User: An isoleucine in a loop stands out on this target: its oily side chain and its backbone are both within a binder's reach. The target is the C-terminal domain-containing HupH hydrogenase expression protein from Pseudomonadota, perhaps just one domain of it.
Target sequence: MSLQDIHIRVADAHTVGSLDAILNEIASRLHDFVDTGATSLIDLKSLPFSAEEYEGLRATLGRGEVTARLDSIGDSEIYETRFPGVWWVTHYNVEGDIVADLIEIASVPAIVHSQPEDIYVGLARLRQTLTSVRGEPVEP
Starting binder, 84 residues: QEEERYRFLFRALLSANGKHSPEDEEILERFIELYIKLESGEASEEDFEELMELLDSHRRLFAPHFHRFRLKIETIFRVQRNRQ

Modelled complex:
Amino acid sequence: MSLQDIHIRVADAHTVGSLDAILNEIASRLHDFVDTGATSLIDLKSLPFSAEEYEGLRATLGRGEVTARLDSIGDSEIYETRFPGVWWVTHYNVEGDIVADLIEIASVPAIVHSQPEDIYVGLARLRQTLTSVRGEPVEP
Amino acid sequence: QEEERYRFLFRALLSANGKHSPEDEEILERFIELYIKLESGEASEEDFEELMELLDSHRRLFAPHFHRFRLKIETIFRVQRNRQ
């Protein structure tokens, strides 16, 4: 899928200013996911939330049992809310500022998956490690 | 600015991926410049295209999690474009 295929509800940003409205949007996206398997992202930074509304959303969605963290260039925090398939995904810069703040509707957020090509690199690295542990010559 | 922190982190990544050349350091400096523009929401379509080309041309510098990192960059740009 290209970047153009992912639906982000930008046109609704100005009309979605209350907690009720965003929860209904999440429910609609989750319904679509159940029906079609289509995942989606809601960009929280595009919404005209007050701090109170934002904290209300956080409190209402809560936290489920699954959390992941990417300890990389600019950390990322990922957690499943109390609602299976509804995830909170936050990407930070190196100063700790939020760069992207997202609700993701999916079985597992895309960023959590090891990508197939990276897995192949991992296999190659593991094989090199095994060669070093065995004390085998570098040349065949 | 935040450039020094990025430079520190990316140099650590570069060291973990083996030896690097002055050319690799030059590429890294350009990459950091564009990456900061992306994170600040100031990257143009052309900036993003150059960033992705640098990333794709120099995969070795970003191994072993190149494709996950690529996906993160794409996601950040996509949400920013939709705000505009």
């Amino acid at each position: 899928m290209s970047l153009q295929d992912i639906h982000i509800r930008v046109a609704d940003a100005h009309t979605v200013g209350s907690l009720d409205a965003i929860l209904n949007e999440i429910a609609s996206r989750l319904h679509d996911f159940v029906d079609t398997g289509a995942t989606s992202l809601i960009d929280l930074k595009s919404l005209p939330f007050s701090a109170e509304e934002y904290e209300g959303l956080r409190a209402t969605l809560g936290r489920g049992e699954v959390t992941a963290r990417l300890d990389s260039i600019g950390d990322s925090e990922i957690y499943e809310t109390r609602f299976p398939g509804v995830w909170w995904v936050t990407h930070y810069n190196v100063e700790g500022d939020i760069v992207a703040d997202l609700i993701e509707i999916a079985s597992v957020p895309a960023i959590v998956h090891s990508q197939p090509e990276d897995i192949y690199v991992g296999l190659a690295r593991l094989r090199q490690t095994l060669t070093s542990v065995r004390g085998e010559p570098v040349e065949p | 600015q935040e450039e020094e922190r990025y430079r520190f982190l990316f140099r650590a990544l570069l060291s973990a991926n083996g030896k690097h050349s002055p050319e690799d350091e030059e590429i890294l400096e350009r990459f950091i410049e564009l990456y900061i523009k992306l994170e600040s929401g100031e990257a143009s379509e052309e900036d993003f295209e150059e960033l992705m080309e640098l990333l794709d041309s120099h995969r070795r510098l970003f191994a072993p999690h190149f494709h996950r990192f690529r996906l993160k960059i794409e996601t950040i740009f996509r949400v920013q474009r939709n705000r505009q």
What does the starting design do there?

Expert: That isoleucine is I73. The binder's helix 1 lays Y6, L9 and F10 against it, and K72 on helix 4 hydrogen-bonds to its backbone. Farther along helix 4, R68 reaches the target's I111 to H113, and R83 pairs with D43. Structures and binding effects alike are computed estimates here, and only experiments could confirm them.

User: Start with F10I+L13H, both on helix 1. F10 packs on the target's I73, while L13 has no steady contact. Is this design an upgrade?

Expert: No, more of a sidegrade by prediction, so the parent stays. I10 touches I73 and V94, and H13 packs on S72 and I73 and hydrogen-bonds to I73's backbone. Nearby, E2 and R5 lose packing on the target, which may cancel the gain.

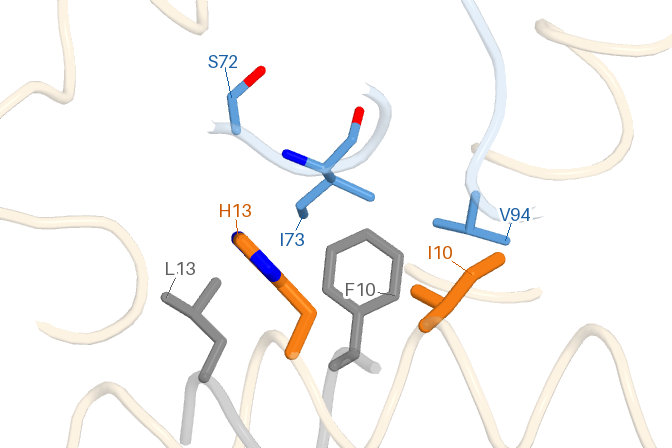
F10I and L13H beside the target's S72, I73 and V94, with old side chains gray, new ones orange and target residues blue. In every panel, a dashed line is a polar contact in that particular model; only those that persist from model to model count as bonds in the text.

User: What consequence does Y6T+K72M have for binding? Y6 packs on the target's I73 and V94; K72 packs on H91 and hydrogen-bonds to the backbone of I73 and G74.

Expert: Binding becomes weaker in the prediction, and the parent stays. T6 has no steady contact, and M72 keeps only H91. The likely reason is lost packing from a smaller residue 6, lost hydrogen bonds at 72, or both.

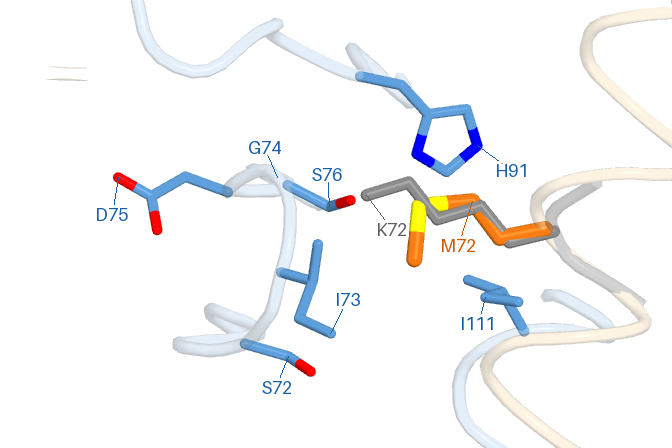
K72M near the target's S72, I73, G74, D75, S76, H91 and I111.

User: Does the binder hold the target better with E2D+F10H+R68E? E2 packs on E95 despite the like charge, and F10 packs on I73. R68 packs on L70 and I111, its side chain hydrogen-bonds to the backbone of I111, V112 and H113, and its own backbone bonds to D118.

Expert: No, much worse, as modelled; the parent stays. D2 and H10 have no steady contact. E68 still packs on L70 and I111 and gains a hydrogen bond to S72, but loses the rest. Losing arginine's bonds probably hurts, though three mutations share the blame.

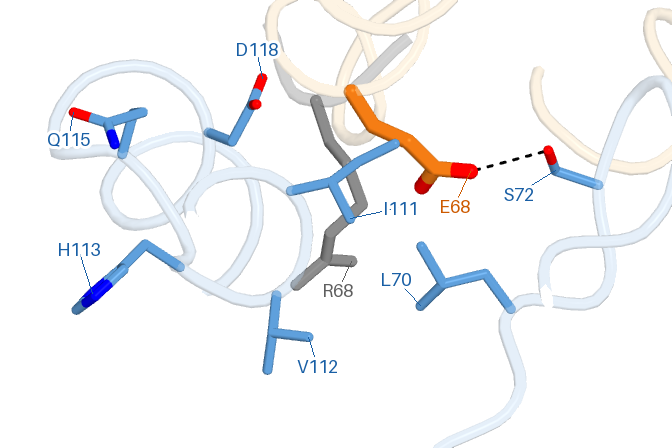
R68E among the target's L70, S72, I111, V112, H113, Q115 and D118.

User: Which direction does binding move with F66Y+R78F, both on helix 4? F66 makes a backbone hydrogen bond to D118, and R78 packs on I8.

Expert: Nowhere; predicted binding stays flat, and so does the parent. Y66 only grazes E117 and D118, and F78 has no steady contact. The binder's A63 and P64 now pack on V121, which may offset the losses.

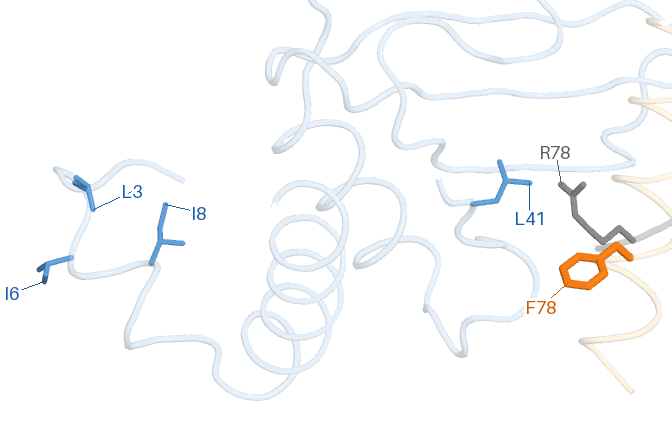
R78F and the target's L3, I6, I8 and L41.

User: Does R68T+R83K retain less affinity than the parent? R68 has the contacts already described; R83 forms a salt bridge with D43 and packs on K45 and S46.

Expert: Yes, far less by prediction, so the parent stays. T68 hydrogen-bonds to D118 but no longer reaches L70 or the backbone of I111 to H113. K83 keeps its packing without the salt bridge. Threonine is probably too short for arginine's job, but K83 may contribute.

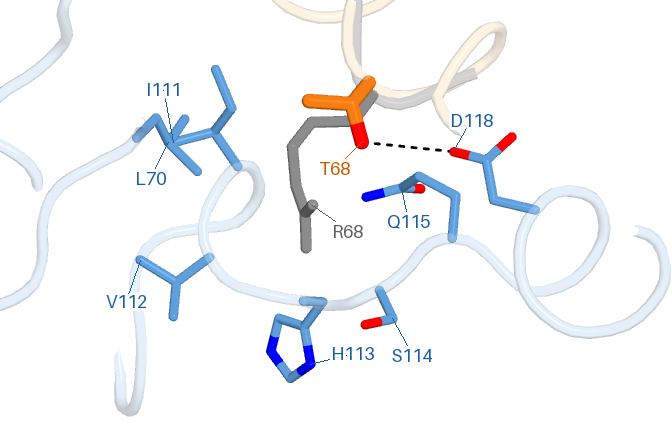
R68T with the target's L70, I111, V112, H113, S114, Q115 and D118.

User: What's the likely effect of E2Y+F66Y+I76T? E2 packs on E95, F66's backbone bonds to D118, and I76 on helix 4 packs on V99.

Expert: Likely a loss in binding, and the parent is kept. Y2 still packs on E95, but Y66 and T76 merely graze D118 and V99. Threonine is smaller and more polar than isoleucine, which may weaken the oily contact with V99; no mutation is isolated.

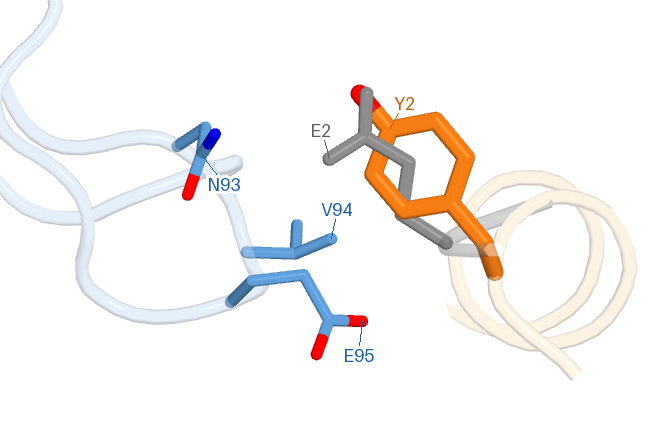
E2Y near the target's N93, V94 and E95.

User: Is A63L+R68L an upgrade? A63, in the loop before helix 4, only brushes R125, and R68 is the arginine bonded to the I111 to H113 backbone.

Expert: No, a predicted downgrade; the parent stays. L63 gains packing on E117 and V121, while L68 keeps only I111. Leucine's side chain cannot hydrogen-bond, a plausible cost that the new packing doesn't repay.

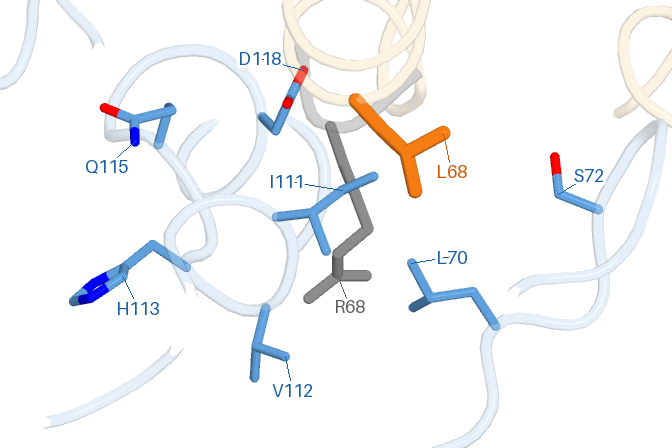
R68L beside the target's L70, S72, I111, V112, H113, Q115 and D118.

User: What does R5F+F10R do to binding? R5 packs on V94 and hydrogen-bonds to its backbone, and F10 packs on I73.

Expert: It becomes weaker, by prediction, and the parent stays. Neither new residue has a steady contact. Perhaps a charged residue suits oily I73 poorly, and phenylalanine cannot replace arginine's hydrogen bond.

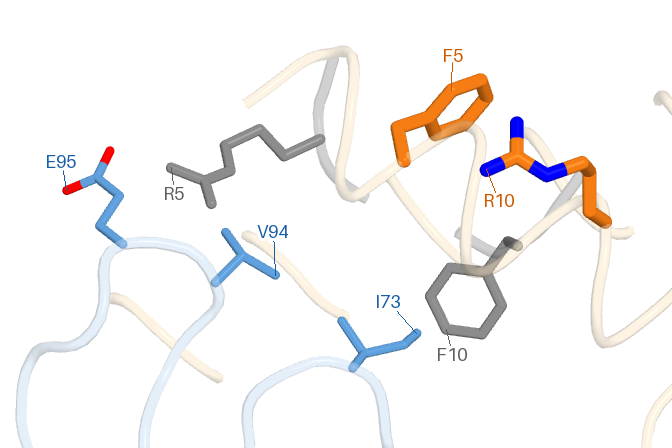
R5F and F10R facing the target's I73, V94 and E95.

User: Does the binder bind better with A63W+P64K+R83Y? A63 brushes R125, P64 packs on it, and R83 has its salt bridge with D43.

Expert: No, worse in the prediction; the parent remains. W63 packs on R125, but K64 and Y83 have no steady contact. Lysine shares R125's positive charge and tyrosine cannot pair with D43, so either could contribute.

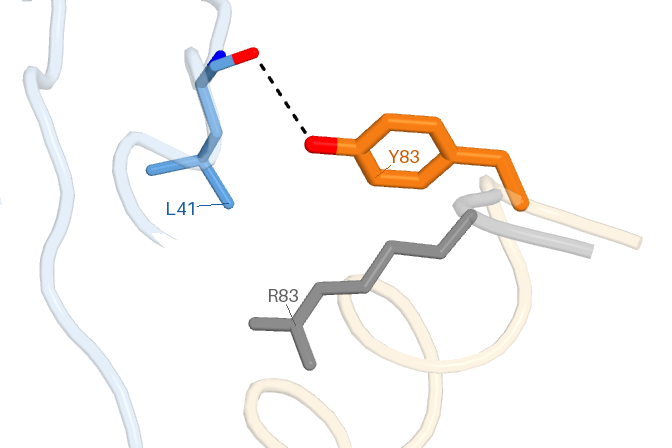
R83Y and the target's L41, with the old binder laid onto the new pose.

User: Which way does binding move with Y35F+R78G? Y35 on helix 2 barely meets I73, and R78 packs on I8.

Expert: Upward, by prediction, so this design becomes the parent with both mutations. F35 still barely meets I73, and G78 has no steady contact. The contacts don't explain the gain, or say which mutation brings it.

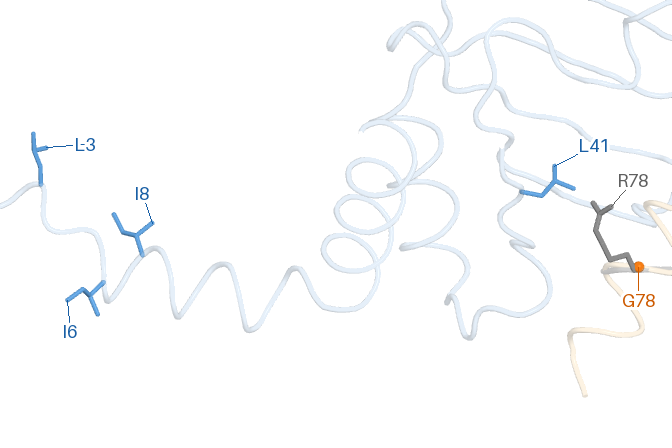
R78G near the target's L3, I6, I8 and L41.

User: Does R5Q+T75I retain less affinity than the new parent? There, R5 packs on V94 and E95 and forms a salt bridge with E95. T75 on helix 4 brushes L41 and L102.

Expert: No, it's predicted to retain about the same, and the parent stays. Q5 packs only on V94, and I75 brushes the same two leucines. The salt bridge may be worth little here, or I75 may compensate for it.

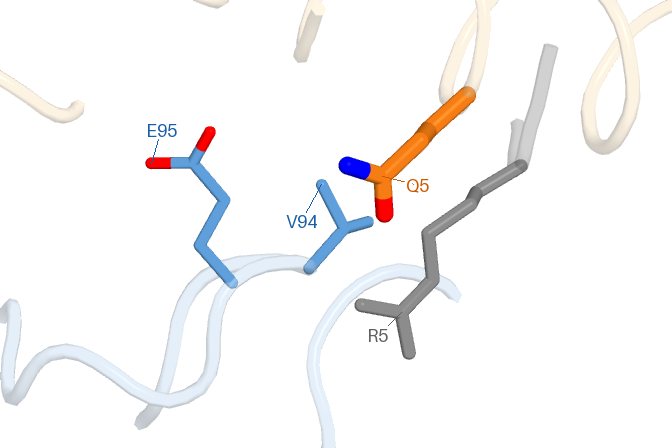
R5Q with the target's V94 and E95.

User: What's the likely effect of E39Q+K72E? E39 on helix 2 packs on N93 and V99. K72 packs on H91 and hydrogen-bonds to S76 and the backbone of I73 and G74.

Expert: Likely a loss in binding, so the parent stays. Q39 keeps both contacts, whereas E72 only grazes its surroundings. That points towards position 72, where the reversed charge may suit nearby D75 poorly, but doesn't prove it.

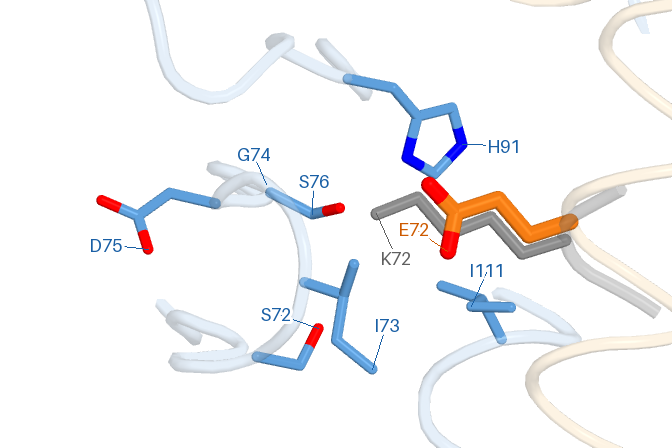
K72E among the target's S72, I73, G74, D75, S76, H91 and I111.

User: Is F35L+V79L+R83Q an upgrade? F35 barely meets I73, V79 on helix 4 packs on D43, and R83 pairs with D43 while packing on K45.

Expert: No, a downgrade as modelled; the parent stays. L35 has no steady contact, L79 still packs on D43, and Q83 just brushes S46. Neutral glutamine cannot form the salt bridge, a likely part of the loss.

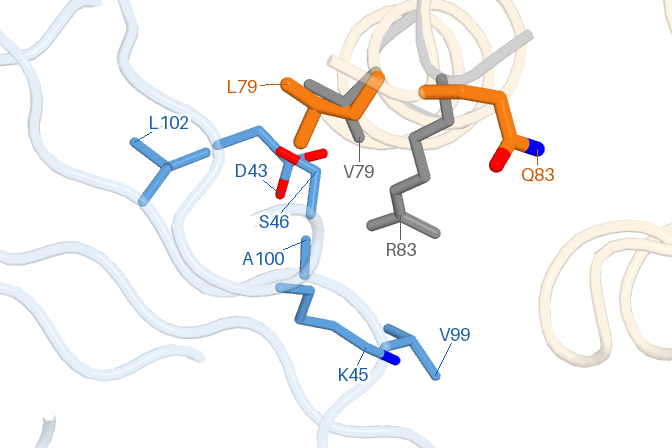
V79L and R83Q near the target's D43, K45, S46, V99, A100 and L102.

User: And the consequence of F10L+I76A? F10 packs on I73, I76 on V99.

Expert: Binding becomes much weaker in the prediction, and the parent is kept. L10 only grazes I73 and V94, and A76 has no steady contact. Both side chains are smaller, so lost oily packing is a reasonable explanation, with the shares unknown.

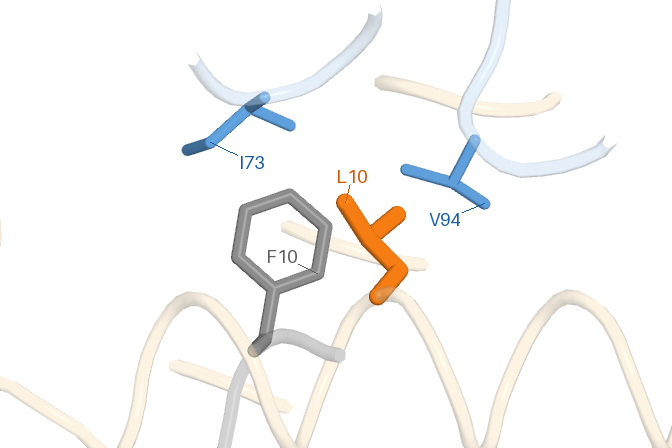
F10L beside the target's I73 and V94, with the old binder laid onto the new pose.

User: Does the binder do better with F69I+R83G? F69 on helix 4 barely meets I73; R83 still has its salt bridge with D43.

Expert: No, worse by prediction, so the parent stays. Neither I69 nor G83 has a steady contact. Glycine has no side chain to meet D43, which probably matters, though I69 may add to the loss.

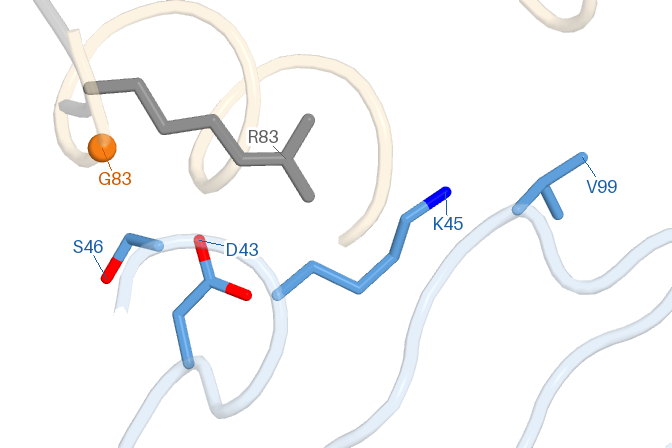
R83G and the target's D43, K45, S46 and V99.

User: Which direction for E2D+K72Q? E2 now only grazes N93, V94 and E95, while K72 has its hydrogen bonds and H91.

Expert: Sharply downward, in the prediction; the parent stays. D2 packs on E95, bringing like charges together, and Q72 only grazes its old partners. Repulsion at 2 and lost bonds at 72 are both plausible causes.

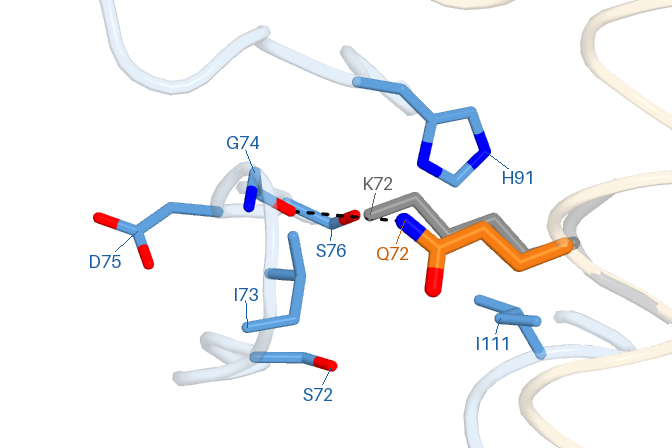
K72Q near the target's S72, I73, G74, D75, S76, H91 and I111.

User: Does L9I+H65K+H67N retain less affinity than the parent? L9 packs on I73 and V94, and H65 brushes D118. H67 packs on Q115, E117 and D118, with side-chain and backbone hydrogen bonds to D118.

Expert: Yes, far less as predicted, and the parent stays. I9 keeps only I73, and K65 still brushes D118. N67 keeps its side-chain bond but loses E117 and the backbone bond. Asparagine's smaller size may explain some of this; the mutations aren't separated.

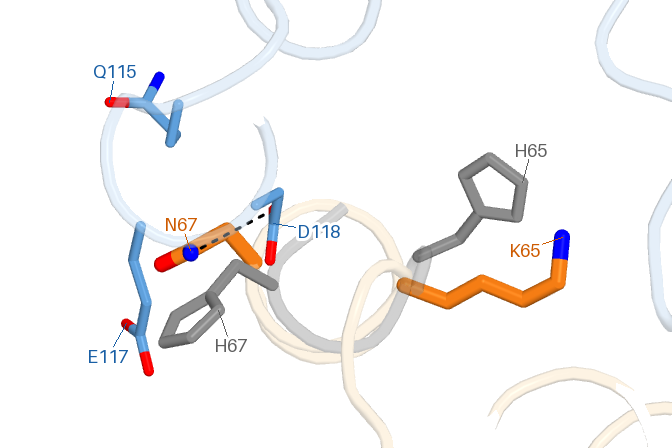
H65K and H67N with the target's Q115, E117 and D118.

User: What's the likely effect of E2K+R5M+H67F? E2 grazes E95, R5 pairs with it, and H67 has the contacts just described.

Expert: Likely no real change, so the parent stays. K2 packs on E95, M5 on V94 alone, and F67 keeps everything except the side-chain bond to D118. Lysine's opposite charge to E95 may make up for the lost arginine.

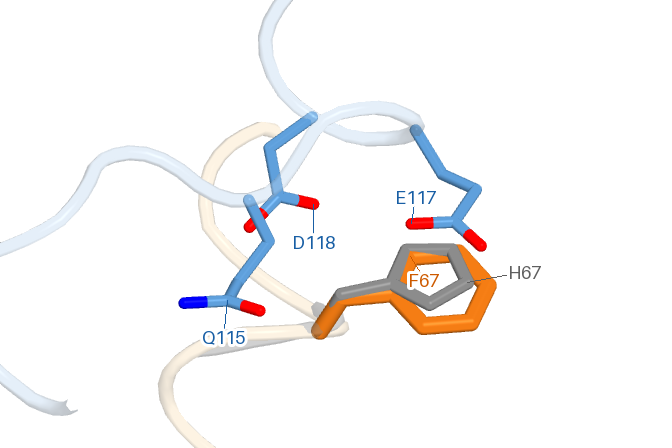
H67F facing the target's Q115, E117 and D118.

User: Is L9R+E39M+K72L an upgrade? L9 packs on I73 and V94, E39 on N93 and V99, and K72 has H91 and its hydrogen bonds.

Expert: Yes, a predicted upgrade, and all three mutations carry forward. R9 packs on I73, hydrogen-bonds to the backbone of S72 and I73, and forms a salt bridge with D75. M39 keeps its contacts; L72 loses the hydrogen bonds but packs on H91 and I111. R9's opposite charge to D75 plausibly helps, though the three aren't separated.

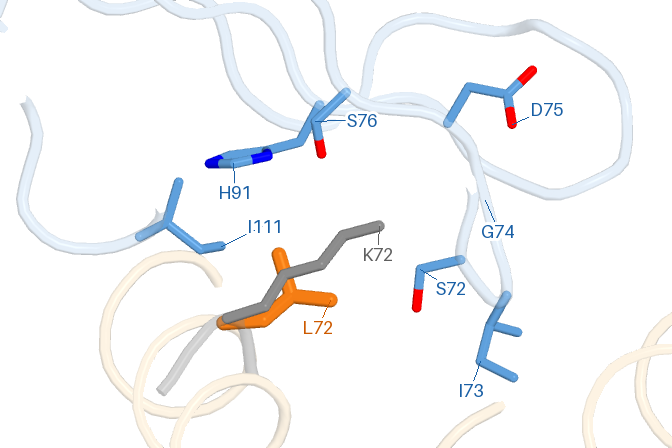
K72L among the target's S72, I73, G74, D75, S76, H91 and I111.

User: So which design finishes best?

Expert: This last one, predicted to bind better than the start. It carries L9R, Y35F, E39M, K72L and R78G.
Final binder: QEEERYRFRFRALLSANGKHSPEDEEILERFIELFIKLMSGEASEEDFEELMELLDSHRRLFAPHFHRFRLLIETIFGVQRNRQ

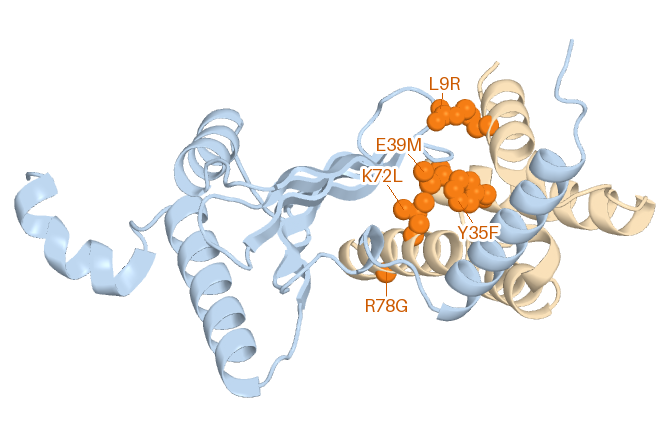
The whole final complex, target pale blue and binder pale orange, with side chains that differ from the start as orange spheres.

User: What does this target want from a binder, then?

Expert: The predictions favor an arginine at 68, bonding to the backbone of I111 to H113: glutamate, threonine and leucine all sit in losing designs. They also favor arginine at 83, facing D43, since lysine, tyrosine, glutamine and glycine fare no better. Each of those designs carries other mutations, so the evidence is consistent rather than clean.

Around I73, keep oily bulk at 6 and 10. Isoleucine at 10 holds level in one design, but histidine, arginine and leucine appear in losing ones. Arginine at 9 looks useful for reaching D75. At 72, leucine appears in a gain, while methionine, glutamate and glutamine appear in losses, so an oily residue there may depend on its partners. At 76, isoleucine suits V99 better than threonine or alanine seems to.

Some positions look forgiving: 5 accepts glutamine or methionine in level designs, and 78 needs no large side chain. At 67, phenylalanine holds level, while asparagine falls in a losing set. Avoid aspartate at 2, near E95; it appears in two large losses, though never alone.